# Side-chain replacements in a nanobody against a CYTH domain protein

The target is a CYTH domain-containing protein from Bacillota.

Target sequence: MIKRTFTADIETEIKVMITKDEYQILFSKGHNIHTQINHYYKITDDLTVRIRKMNNEFFLQYKVSNDGVQLKGLKDKTEYSMKLSESDYLIIKNNPEALLTYLKKEKTSDSSVVYKGTLETLRANVTLDVSMPDAEIDMNTYNGFTDYELEWEIDKKQYYKALRILKKYGIDINDRVAGISKYKRLIQSYI

Starting nanobody, numbered sequentially along its chain: EVQLLESGGGLVQPGGSLRLSCAASGFTLDIYSMSWVRQAPGKGPEWVSGIIGLGGPTYYADSVKGRFTISRDNSKNTLYLQMNSLRAEDTAVYYCARTTPLKGPTNWRINYRGQGTLVTVSS

Structure prediction before any mutation:
Amino acid sequence: MIKRTFTADIETEIKVMITKDEYQILFSKGHNIHTQINHYYKITDDLTVRIRKMNNEFFLQYKVSNDGVQLKGLKDKTEYSMKLSESDYLIIKNNPEALLTYLKKEKTSDSSVVYKGTLETLRANVTLDVSMPDAEIDMNTYNGFTDYELEWEIDKKQYYKALRILKKYGIDINDRVAGISKYKRLIQSYI
Amino acid sequence: EVQLLESGGGLVQPGGSLRLSCAASGFTLDIYSMSWVRQAPGKGPEWVSGIIGLGGPTYYADSVKGRFTISRDNSKNTLYLQMNSLRAEDTAVYYCARTTPLKGPTNWRINYRGQGTLVTVSS
């Protein structure tokens, strides 16, 4: 029997859009390379969820903002994850209303679960500085668009050190578009 | 706007029981992690219990484990704390809080809290 409970993890991370050329240079030094497939669904005004396939692992996930971080490019969120079996993943993919059971929610209308789109990611880990955690670089593909981003989970106290390190790679956060979520970029692409 | 309104406090004898309630408005309570935090007179805040979003696991401070039960009713957007076998050292103002779990089962950041409800356990 599959355990169907959410666990929570804090994500305090710098998120910044990077160019294709920057991605390619960093990717050449990358490790732990893998593909993710994300299917997004809207449930309520304040609940959007995804099912994620990552290698042979499957997840049901949502994020909430922790509020209170006012540093450019730095996001502070809590990610809630439930591990899925492959069969659970396929049930949801083929019949999205099944999400209501996993989310312990009642159907209130024919639009209680709205599929919003699929986003594929090619991710690599990169070591930007040996004194810091590895960063993640993503190539994202959705609705015929491709974009590239760097995500760097850091301690908030290391924010300015992280900025100095990024500048050595030619990435000045103050000159960049702040990374909005993958989901928000996906739904904005329909406009 | 996020609002949390605690109720159910009062005077109770040692060994007695109380159930605290917290009505939430301005957000869907069940998608967030929630906690009860207490503050005894002249002391700092102490985290008591927490529950992870969407039916996730529950956690308790060692001082209350086995005596207190956190729960919620999503249809009423309400959080509860059932307190049994109350002791004098449980005397405190109890706050309902929307919290963020950190590393470790008893380490939680308070994002929002209510005004509190007073529990007095008199011997």
């Amino acid at each position: 029997m599959i355990k169907r409970t959410f666990t929570a993890d804090i994500e305090t991370e710098i998120k910044v859009m990077i160019t294709k050329d920057e991605y390619q240079i960093l990717f050449s030094k990358g490790h732990n390379i893998h593909t993710q497939i994300n299917h997004y669904y809207k449930i309520t005004d304040d609940l959007t969820v995804r099912i994620r396939k990552m290698n042979n692992e499957f997840f049901l996930q949502y994020k909430v903002s922790n509020d209170g971080v006012q540093l450019k490019g730095l996001k502070d969120k809590t990610e809630y994850s439930m591990k899925l079996s492959e069969s659970d993943y396929l049930i949801i993919k083929n019949n999205p209303e099944a999400l209501l059971t996993y989310l312990k929610k009642e159907k209130t209308s024919d639009s209680s679960v709205v599929y919003k789109g699929t986003l594929e990611t090619l991710r690599a880990n990169v070591t930007l500085d040996v004194s810091m955690p590895d960063a993640e670089i993503d190539m994202n593909t959705y609705n015929g668009f491709t974009d590239y981003e760097l995500e760097w989970e850091i301690d908030k106290k290391q924010y300015y050190k992280a900025l100095r390190i990024l500048k050595k790679y030619g990435i000045d956060i103050n000159d960049r578009v702040a990374g909005i979520s993958k989901y928000k970029r996906l739904i904005q692409s329909y406009i | 706007e996020v609002q949390l309104l605690e109720s159910g406090g009062g005077l109770v004898q040692p060994g007695g029981s109380l159930r605290l309630s917290c009505a939430a408005s301005g957000f869907t309570l069940d998608i967030y992690s929630m906690s009860w935090v207490r503050q005894a007179p002249g002391k700092g805040p102490e985290w008591v219990s927490g529950i992870i979003g969407l039916g996730g696991p529950t956690y308790y401070a060692d001082s209350v484990k086995g005596r207190f039960t956190i729960s919620r009713d999503n249809s009423k957007n309400t959080l509860y704390l059932q307190m049994n076998s109350l002791r004098a050292e449980d005397t405190a103002v109890y706050y309902c809080a929307r919290t963020t779990p950190l590393k470790g089962p008893t380490n939680w950041r308070i994002n929002y809290r209510g005004q509190g409800t007073l529990v007095t356990v008199s011997s």

All structures and binding outcomes here are computed predictions, not measurements.

1. The first candidate carries Ser33→Ala in CDR1 and Ile52→Leu in CDR2. Both original residues meet target Tyr80, the serine through hydrogen bonds and the isoleucine through packing. This candidate is predicted to underperform the starting nanobody, which remains the current lead. Leu52 reaches target Thr7 and Ala8 as well as Tyr80, but Ala33 keeps only the backbone hydrogen bond. The added packing may not repay the loss of the hydroxyl, although neither replacement is tested alone.

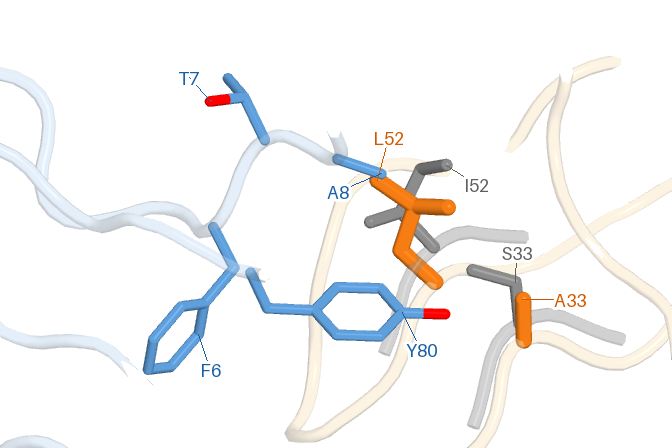
Ile52→Leu and Ser33→Ala near target Thr7, Ala8 and Tyr80, with old side chains gray, new ones orange and target residues blue. These views use one predicted model apiece and draw its polar contacts as dashes; the discussion ignores those that don't recur across predictions.

2. Asp30→Thr and Tyr32→Ser in CDR1 accompany Gly53→Asp in CDR2. Asp30 forms a salt bridge with target Lys105, Tyr32 rests on target Val64, and Gly53 grazes target Phe6, Tyr62 and Tyr80. Upon these replacements, the complex is predicted to form far less readily. No reliable binding arrangement emerges, so new contacts cannot be assigned. Plausibly, the candidate gives up an ion pair and aromatic packing while forcing a charge among the target's rings.

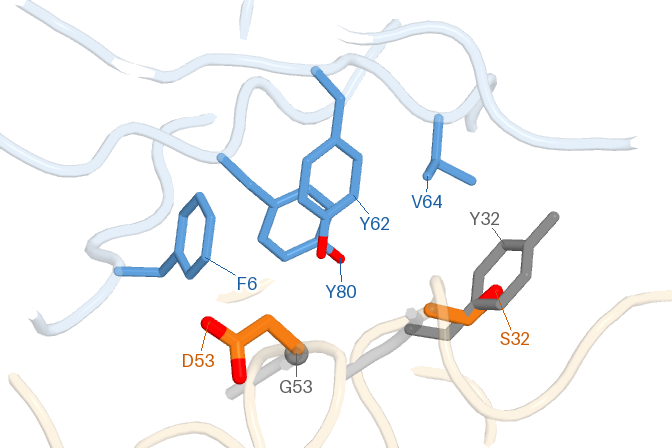
Gly53→Asp and Tyr32→Ser with target Phe6, Tyr62, Val64 and Tyr80.

3. Asp30→Glu lengthens the acid paired with target Lys105, while Pro57→Asp changes a CDR2 residue that only skims target Thr5 and Phe6. Applied together, the replacements are predicted to benefit binding, and this candidate becomes the current lead. Glu30 keeps the salt bridge, Asp57 settles against target Thr5, and binder Leu54 gains a backbone hydrogen bond to target Tyr62. A longer acid may reach the lysine more easily, or removing proline may let CDR2 adjust.

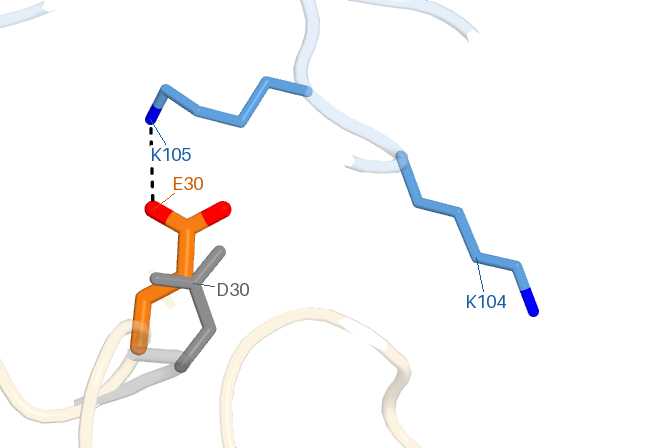
Asp30→Glu beside target Lys104 and Lys105.

4. Tyr32→Arg replaces the ring on target Val64, and Arg109→Lys alters the CDR3 residue that forms a salt bridge with target Asp76. In their presence, predicted binding appears essentially unaffected, and the current lead stays. Arg32 still covers Val64 and hydrogen-bonds to the backbone of target Ser65. Lys109 loses the salt bridge, and binder Gly55 loses a backbone hydrogen bond to target Lys104. Arginine's long aliphatic stem may stand in for the ring, with polar gains and losses roughly cancelling.

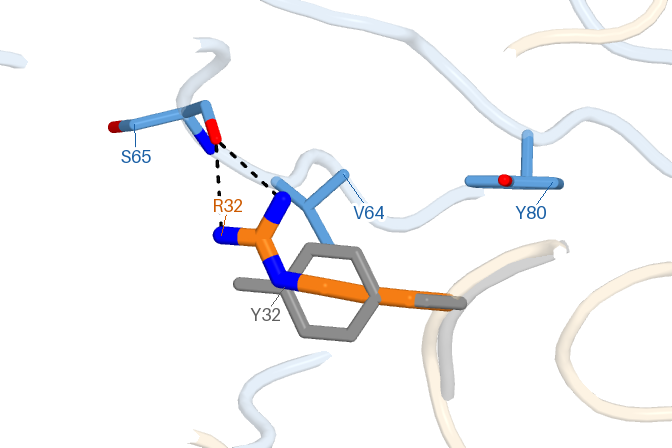
Tyr32→Arg with target Val64, Ser65 and Tyr80.

5. This candidate combines Ile52→Met and Gly55→Phe in CDR2 with Thr100→Ile in CDR3. Ile52 lies against target Tyr80, Gly55 makes its backbone bond to target Lys104, and Thr100 touches target Ile10 and hydrogen-bonds to Thr78. Following the replacements, predicted binding is enhanced, and all three enter the current lead. Phe55 nestles among target Phe6, Met82 and Leu103, Ile100 meets target Ile10 and Asn66, and Met52 makes only glancing contact. Binder Asn111 gains a hydrogen bond to the Asn66 backbone, while binder Arg109 loses its salt bridge. Covering a hydrophobic patch with a new ring is a likely source of the gain, though its contribution is not isolated.

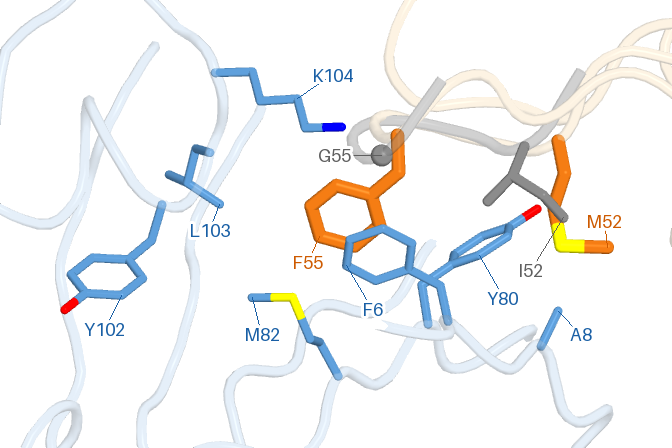
Gly55→Phe and Ile52→Met among target Phe6, Tyr80, Met82 and Leu103.

6. Glu30→Lys reverses the charge facing target Lys105, and Leu102→Asn puts an amide where CDR3 leans on target Ile10. The binder carrying both is predicted to underperform the current lead. Lys30 now sits near another positive charge, and Asn102 finds no lasting partner. Electrostatic repulsion and the loss of a nonpolar contact could each contribute.

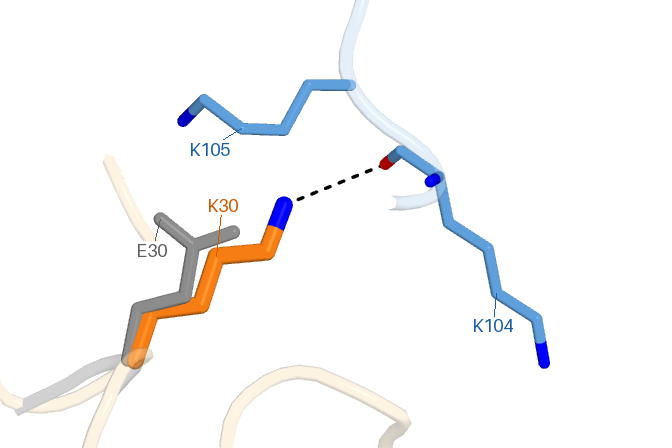
Glu30→Lys beside target Lys104 and Lys105.

7. Ile31→Leu and Ser33→Ala both fall in CDR1. Ile31 fits against target Asp46, Leu47 and Val64 and makes a backbone hydrogen bond to Tyr62, while Ser33 hydrogen-bonds to target Tyr80. Upon these replacements, the complex is expected to form less readily. Leu31 keeps its other contacts but leaves Val64, Ala33 bonds to Tyr80 through the backbone instead, and binder Thr28 stops packing against Asp46. In this setting, the pair seems to loosen the seating of CDR1.

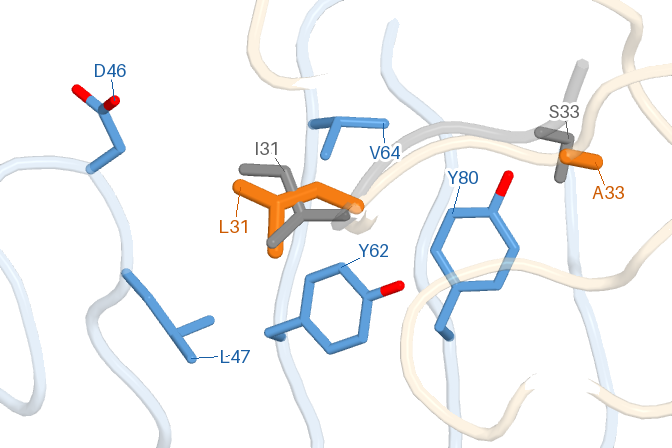
Ile31→Leu and Ser33→Ala with target Asp46, Leu47, Val64 and Tyr80.

8. Arg98→Lys, Ile100→Tyr and Leu102→Phe remodel CDR3. Arg98 pairs with target Asp67, both aliphatic residues touch target Ile10, and Ile100 also meets target Asn66. Applied to the current lead, the set is predicted to be strongly detrimental to binding. Every new residue keeps its predecessor's partners, so the contacts do not explain the result. Two bulky rings may simply fit less comfortably around Ile10.

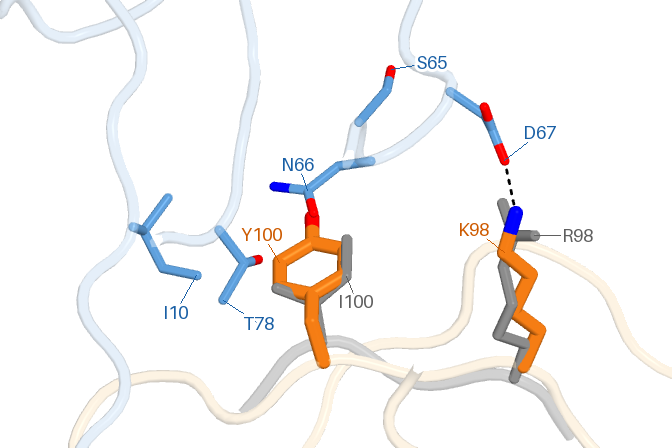
Ile100→Tyr and Arg98→Lys near target Ile10, Asn66 and Asp67.

9. Ile31→Phe enlarges the residue lodged against target Asp46, Leu47 and Val64, and Gly53→Val adds a branched side chain where the binder brushes target Tyr62 and Tyr80. In their presence, modelled binding appears greatly diminished. Phe31 loses Val64. Val53 contacts target Phe6 and Tyr80, but its neighbor Leu54 loses both its backbone bond to Tyr62 and its contact with target Leu103. The extra bulk probably displaces the loops, so that new contacts come at the expense of existing ones.

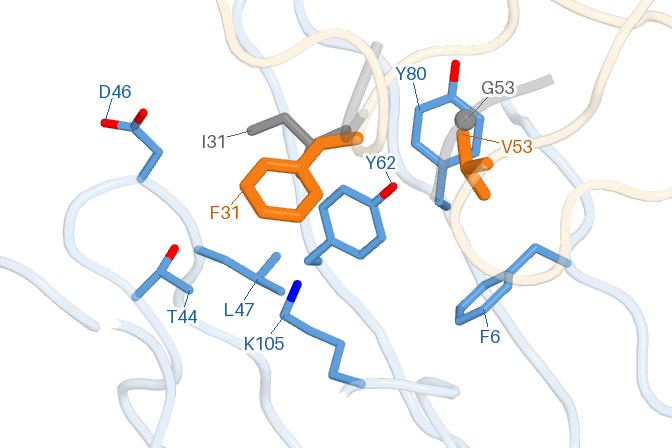
Ile31→Phe and Gly53→Val with target Phe6, Asp46, Leu47, Tyr62 and Tyr80.

10. Ile31→Met and Tyr32→Phe change the two CDR1 residues on target Val64, while Phe55→Val shrinks the side chain among target Phe6, Met82 and Leu103. Following these replacements, computed binding is reduced. Met31 and Phe32 preserve the contacts of their positions. Val55 keeps Phe6 and touches target Lys104, but no longer reaches Met82 or Leu103. Uncovering this patch is a plausible cause, though binder Thr28 and Tyr112 also lose packing.

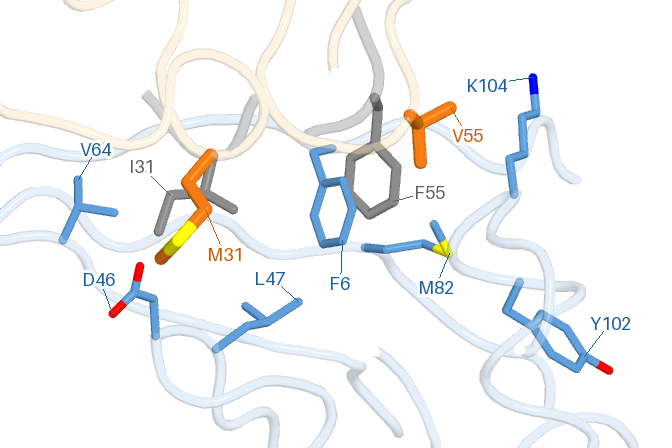
Ile31→Met and Phe55→Val with target Phe6, Leu47, Val64, Met82 and Lys104.

11. Thr28→Leu, Gly53→Met and Leu102→His place one replacement in each binding loop. Thr28 hydrogen-bonds to target Asp46, Gly53 lies just within reach of target Tyr62 and Tyr80, and Leu102 contacts target Ile10. This candidate is predicted to underperform the current lead by a wide margin. Its placement on the target is too uncertain to read contacts from. Crowding at position 53 would agree with candidates 2 and 9, but the missing hydroxyl and the more polar residue at 102 may also matter.

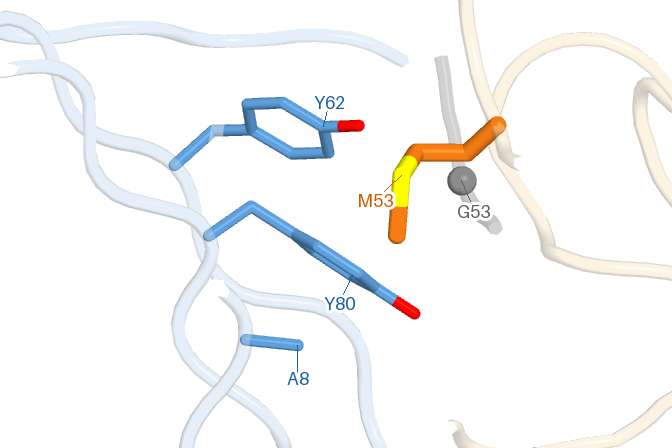
Gly53→Met near target Ala8, Tyr62 and Tyr80.

12. Ile31→Val, Tyr32→Val and Pro101→Ala all reduce side-chain size. Ile31 touches target Asp46, Leu47 and Val64, Tyr32 shares Val64, and Pro101 in CDR3 sits on target Ala8. Upon these replacements, the modelled complex forms much less readily. Both valines still meet Val64, but Val31 leaves Asp46 and Ala101 scarcely reaches Ala8. The hydrogen bond of binder Ser33 and the salt bridge of binder Arg98 also disappear. Such scattered losses suggest a shift of the loops, which wider packing by binder Phe55 does not offset.

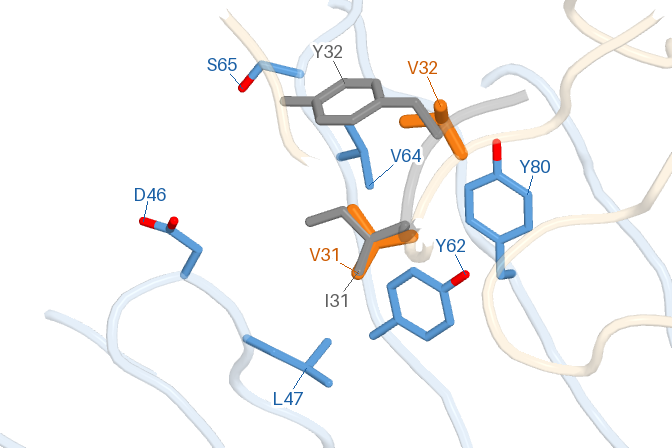
Ile31→Val and Tyr32→Val with target Asp46, Leu47, Tyr62 and Val64.

13. Tyr32→Leu and Phe55→Val remove two rings, one from target Val64 and one from target Phe6, Met82 and Leu103. Together they are predicted to be highly detrimental to binding. Leu32 retains Val64, while Val55 again gives up Met82 and Leu103. The repeated loss supports a role for a large side chain at 55. The drop is steeper than in candidate 10, perhaps because position 32 is no longer aromatic, although the two also differ at 31.

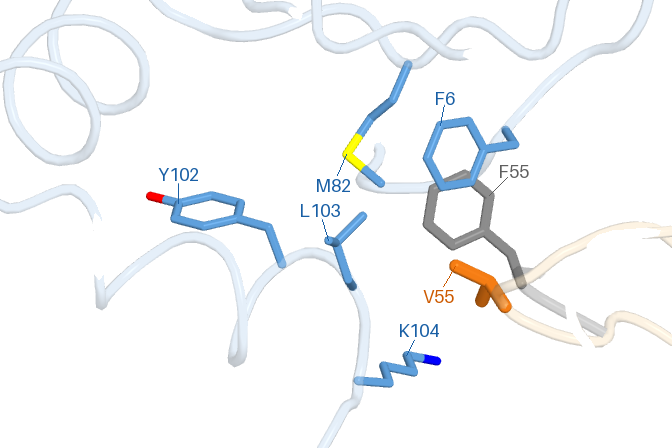
Phe55→Val with target Phe6, Met82, Leu103 and Lys104.

14. Leu54→Ile in CDR2 joins Arg98→Val and Ile100→Ala in CDR3. Leu54 contacts target Leu47, Tyr62 and Leu103, Arg98 pairs with target Asp67, and Ile100 touches target Ile10 and Asn66. With these replacements present, predicted binding appears about the same, and the current lead is retained. Ile54 trades Leu47 for target Lys105, Val98 has no stable partner, and Ala100 keeps only Ile10. Meanwhile, binder Phe55 adds contacts with target Tyr80 and Lys104, and binder Asp57 with target Phe6. Either the salt bridge contributes little, or closer seating of CDR2 compensates for it.

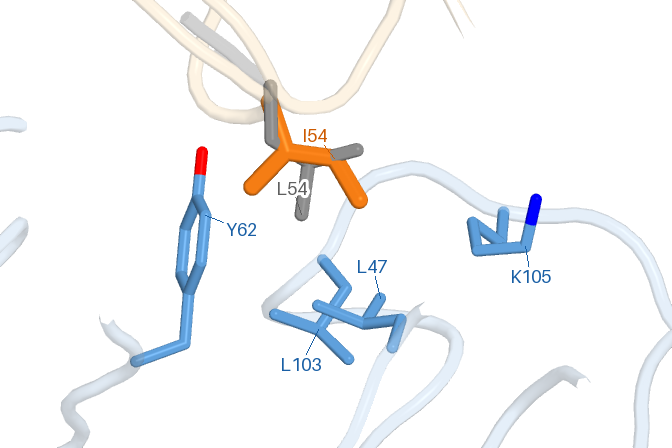
Leu54→Ile among target Leu47, Tyr62, Leu103 and Lys105.

15. This candidate carries Tyr32→His, Met52→Trp and Arg98→Leu. Tyr32 covers target Val64, Met52 lightly touches target Ala8 and Tyr80, and Arg98 forms the ion pair with target Asp67. Following the replacements, predicted binding is sharply reduced. His32 stays on Val64, but neither Trp52 nor Leu98 holds a steady contact. Since candidate 14 tolerates losing the same ion pair, the bulky tryptophan, the smaller ring at 32 or a lack of compensating contacts may be responsible.

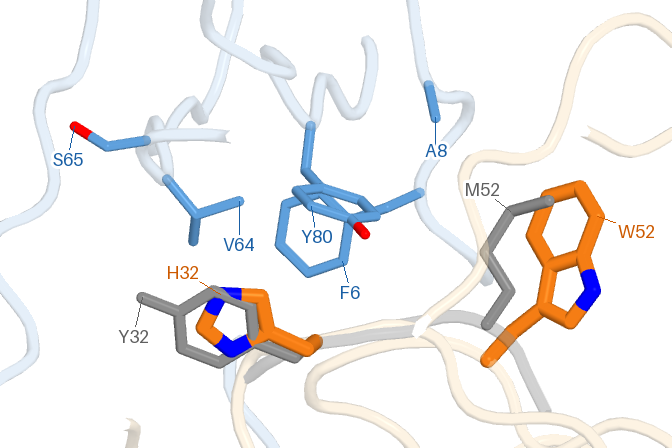
Tyr32→His and Met52→Trp with target Ala8, Val64 and Tyr80.

16. Ile31→Leu and Ser33→Ala return, now with Leu54→Ala. Ile31 and Leu54 both touch target Leu47, Leu54 also contacts target Tyr62 and Leu103, and Ser33 hydrogen-bonds to target Tyr80. The binder carrying all three is predicted to outperform the current lead, and takes its place. Leu31 now keeps target Val64, Ala33 packs against Tyr80 besides making a backbone bond, and Ala54 retains Leu47 and Tyr62. Binder Phe55 extends to target Leu60 and Tyr62, and binder Tyr32 hydrogen-bonds to the backbone of target Ser65. Only Leu54→Ala separates this candidate from candidate 7, so in this background it turns a predicted loss into a gain. The smaller residue probably lets its neighbors settle closer to the target.

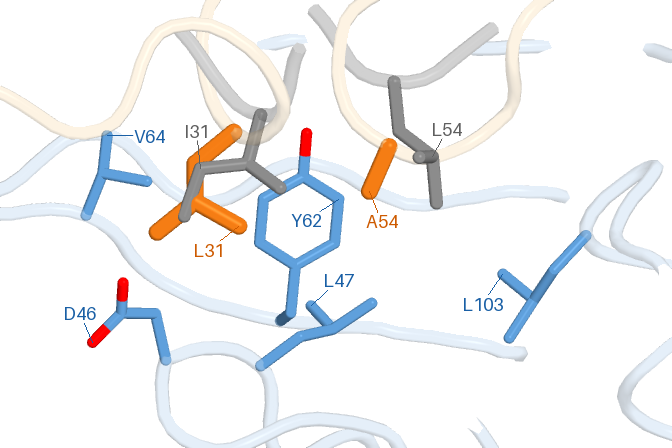
Ile31→Leu and Leu54→Ala with target Asp46, Leu47, Tyr62, Val64 and Leu103.

Candidate 16 is the best design overall and is predicted to bind far better than the starting nanobody, with a confidently modelled interface. It carries Asp30→Glu, Ile31→Leu, Ser33→Ala, Ile52→Met, Leu54→Ala, Gly55→Phe, Pro57→Asp and Thr100→Ile.

Final sequence: EVQLLESGGGLVQPGGSLRLSCAASGFTLELYAMSWVRQAPGKGPEWVSGIMGAFGDTYYADSVKGRFTISRDNSKNTLYLQMNSLRAEDTAVYYCARTIPLKGPTNWRINYRGQGTLVTVSS

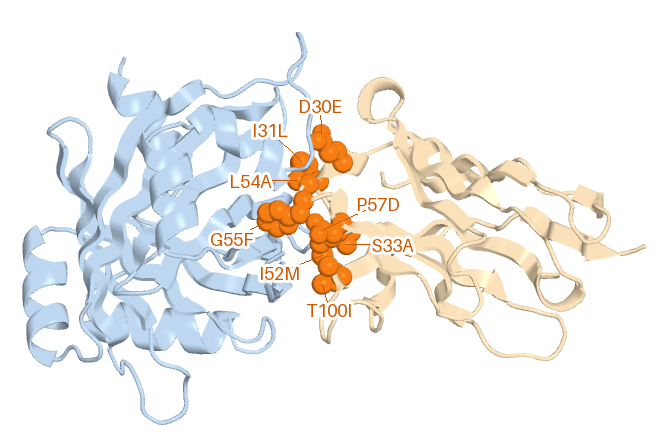
The whole final complex, with the target pale blue, the binder pale orange and side chains that differ from the start as orange spheres.

For this target, the predictions favor a CDR2 with one large hydrophobic side chain beside very small ones. Binder Phe55 spreads over target Phe6, Leu60, Tyr62, Tyr80, Met82 and Leu103, while Gly53 and Ala54 appear to allow close approach. In CDR1, they favor an aliphatic residue at 31 spanning target Asp46, Leu47 and Val64, and tyrosine at 32 on Val64, with arginine a possible substitute. Leu31 and Ala33 are favored only in company with Ala54. Backbone hydrogen bonds to target Tyr62 and Tyr80 accompany this packing.

Around that core, the favored design offers complementary polar groups: Thr28 for target Asp46, an acid at 30 for target Lys105, and Asp57 for target Arg4 and Lys104. In CDR3, Ile100 and Pro101 cover target Ile10 and Ala8, while Arg98 and Tyr112 engage target Asp67, though the arginine is dispensable in one setting.

Because replacements always come in groups, the cautions are inferences. The predictions argue against adding a side chain at 53, a positive charge at 30, small residues at 32, valine in place of Phe55, and bulky rings at 31, 52, 100 or 102.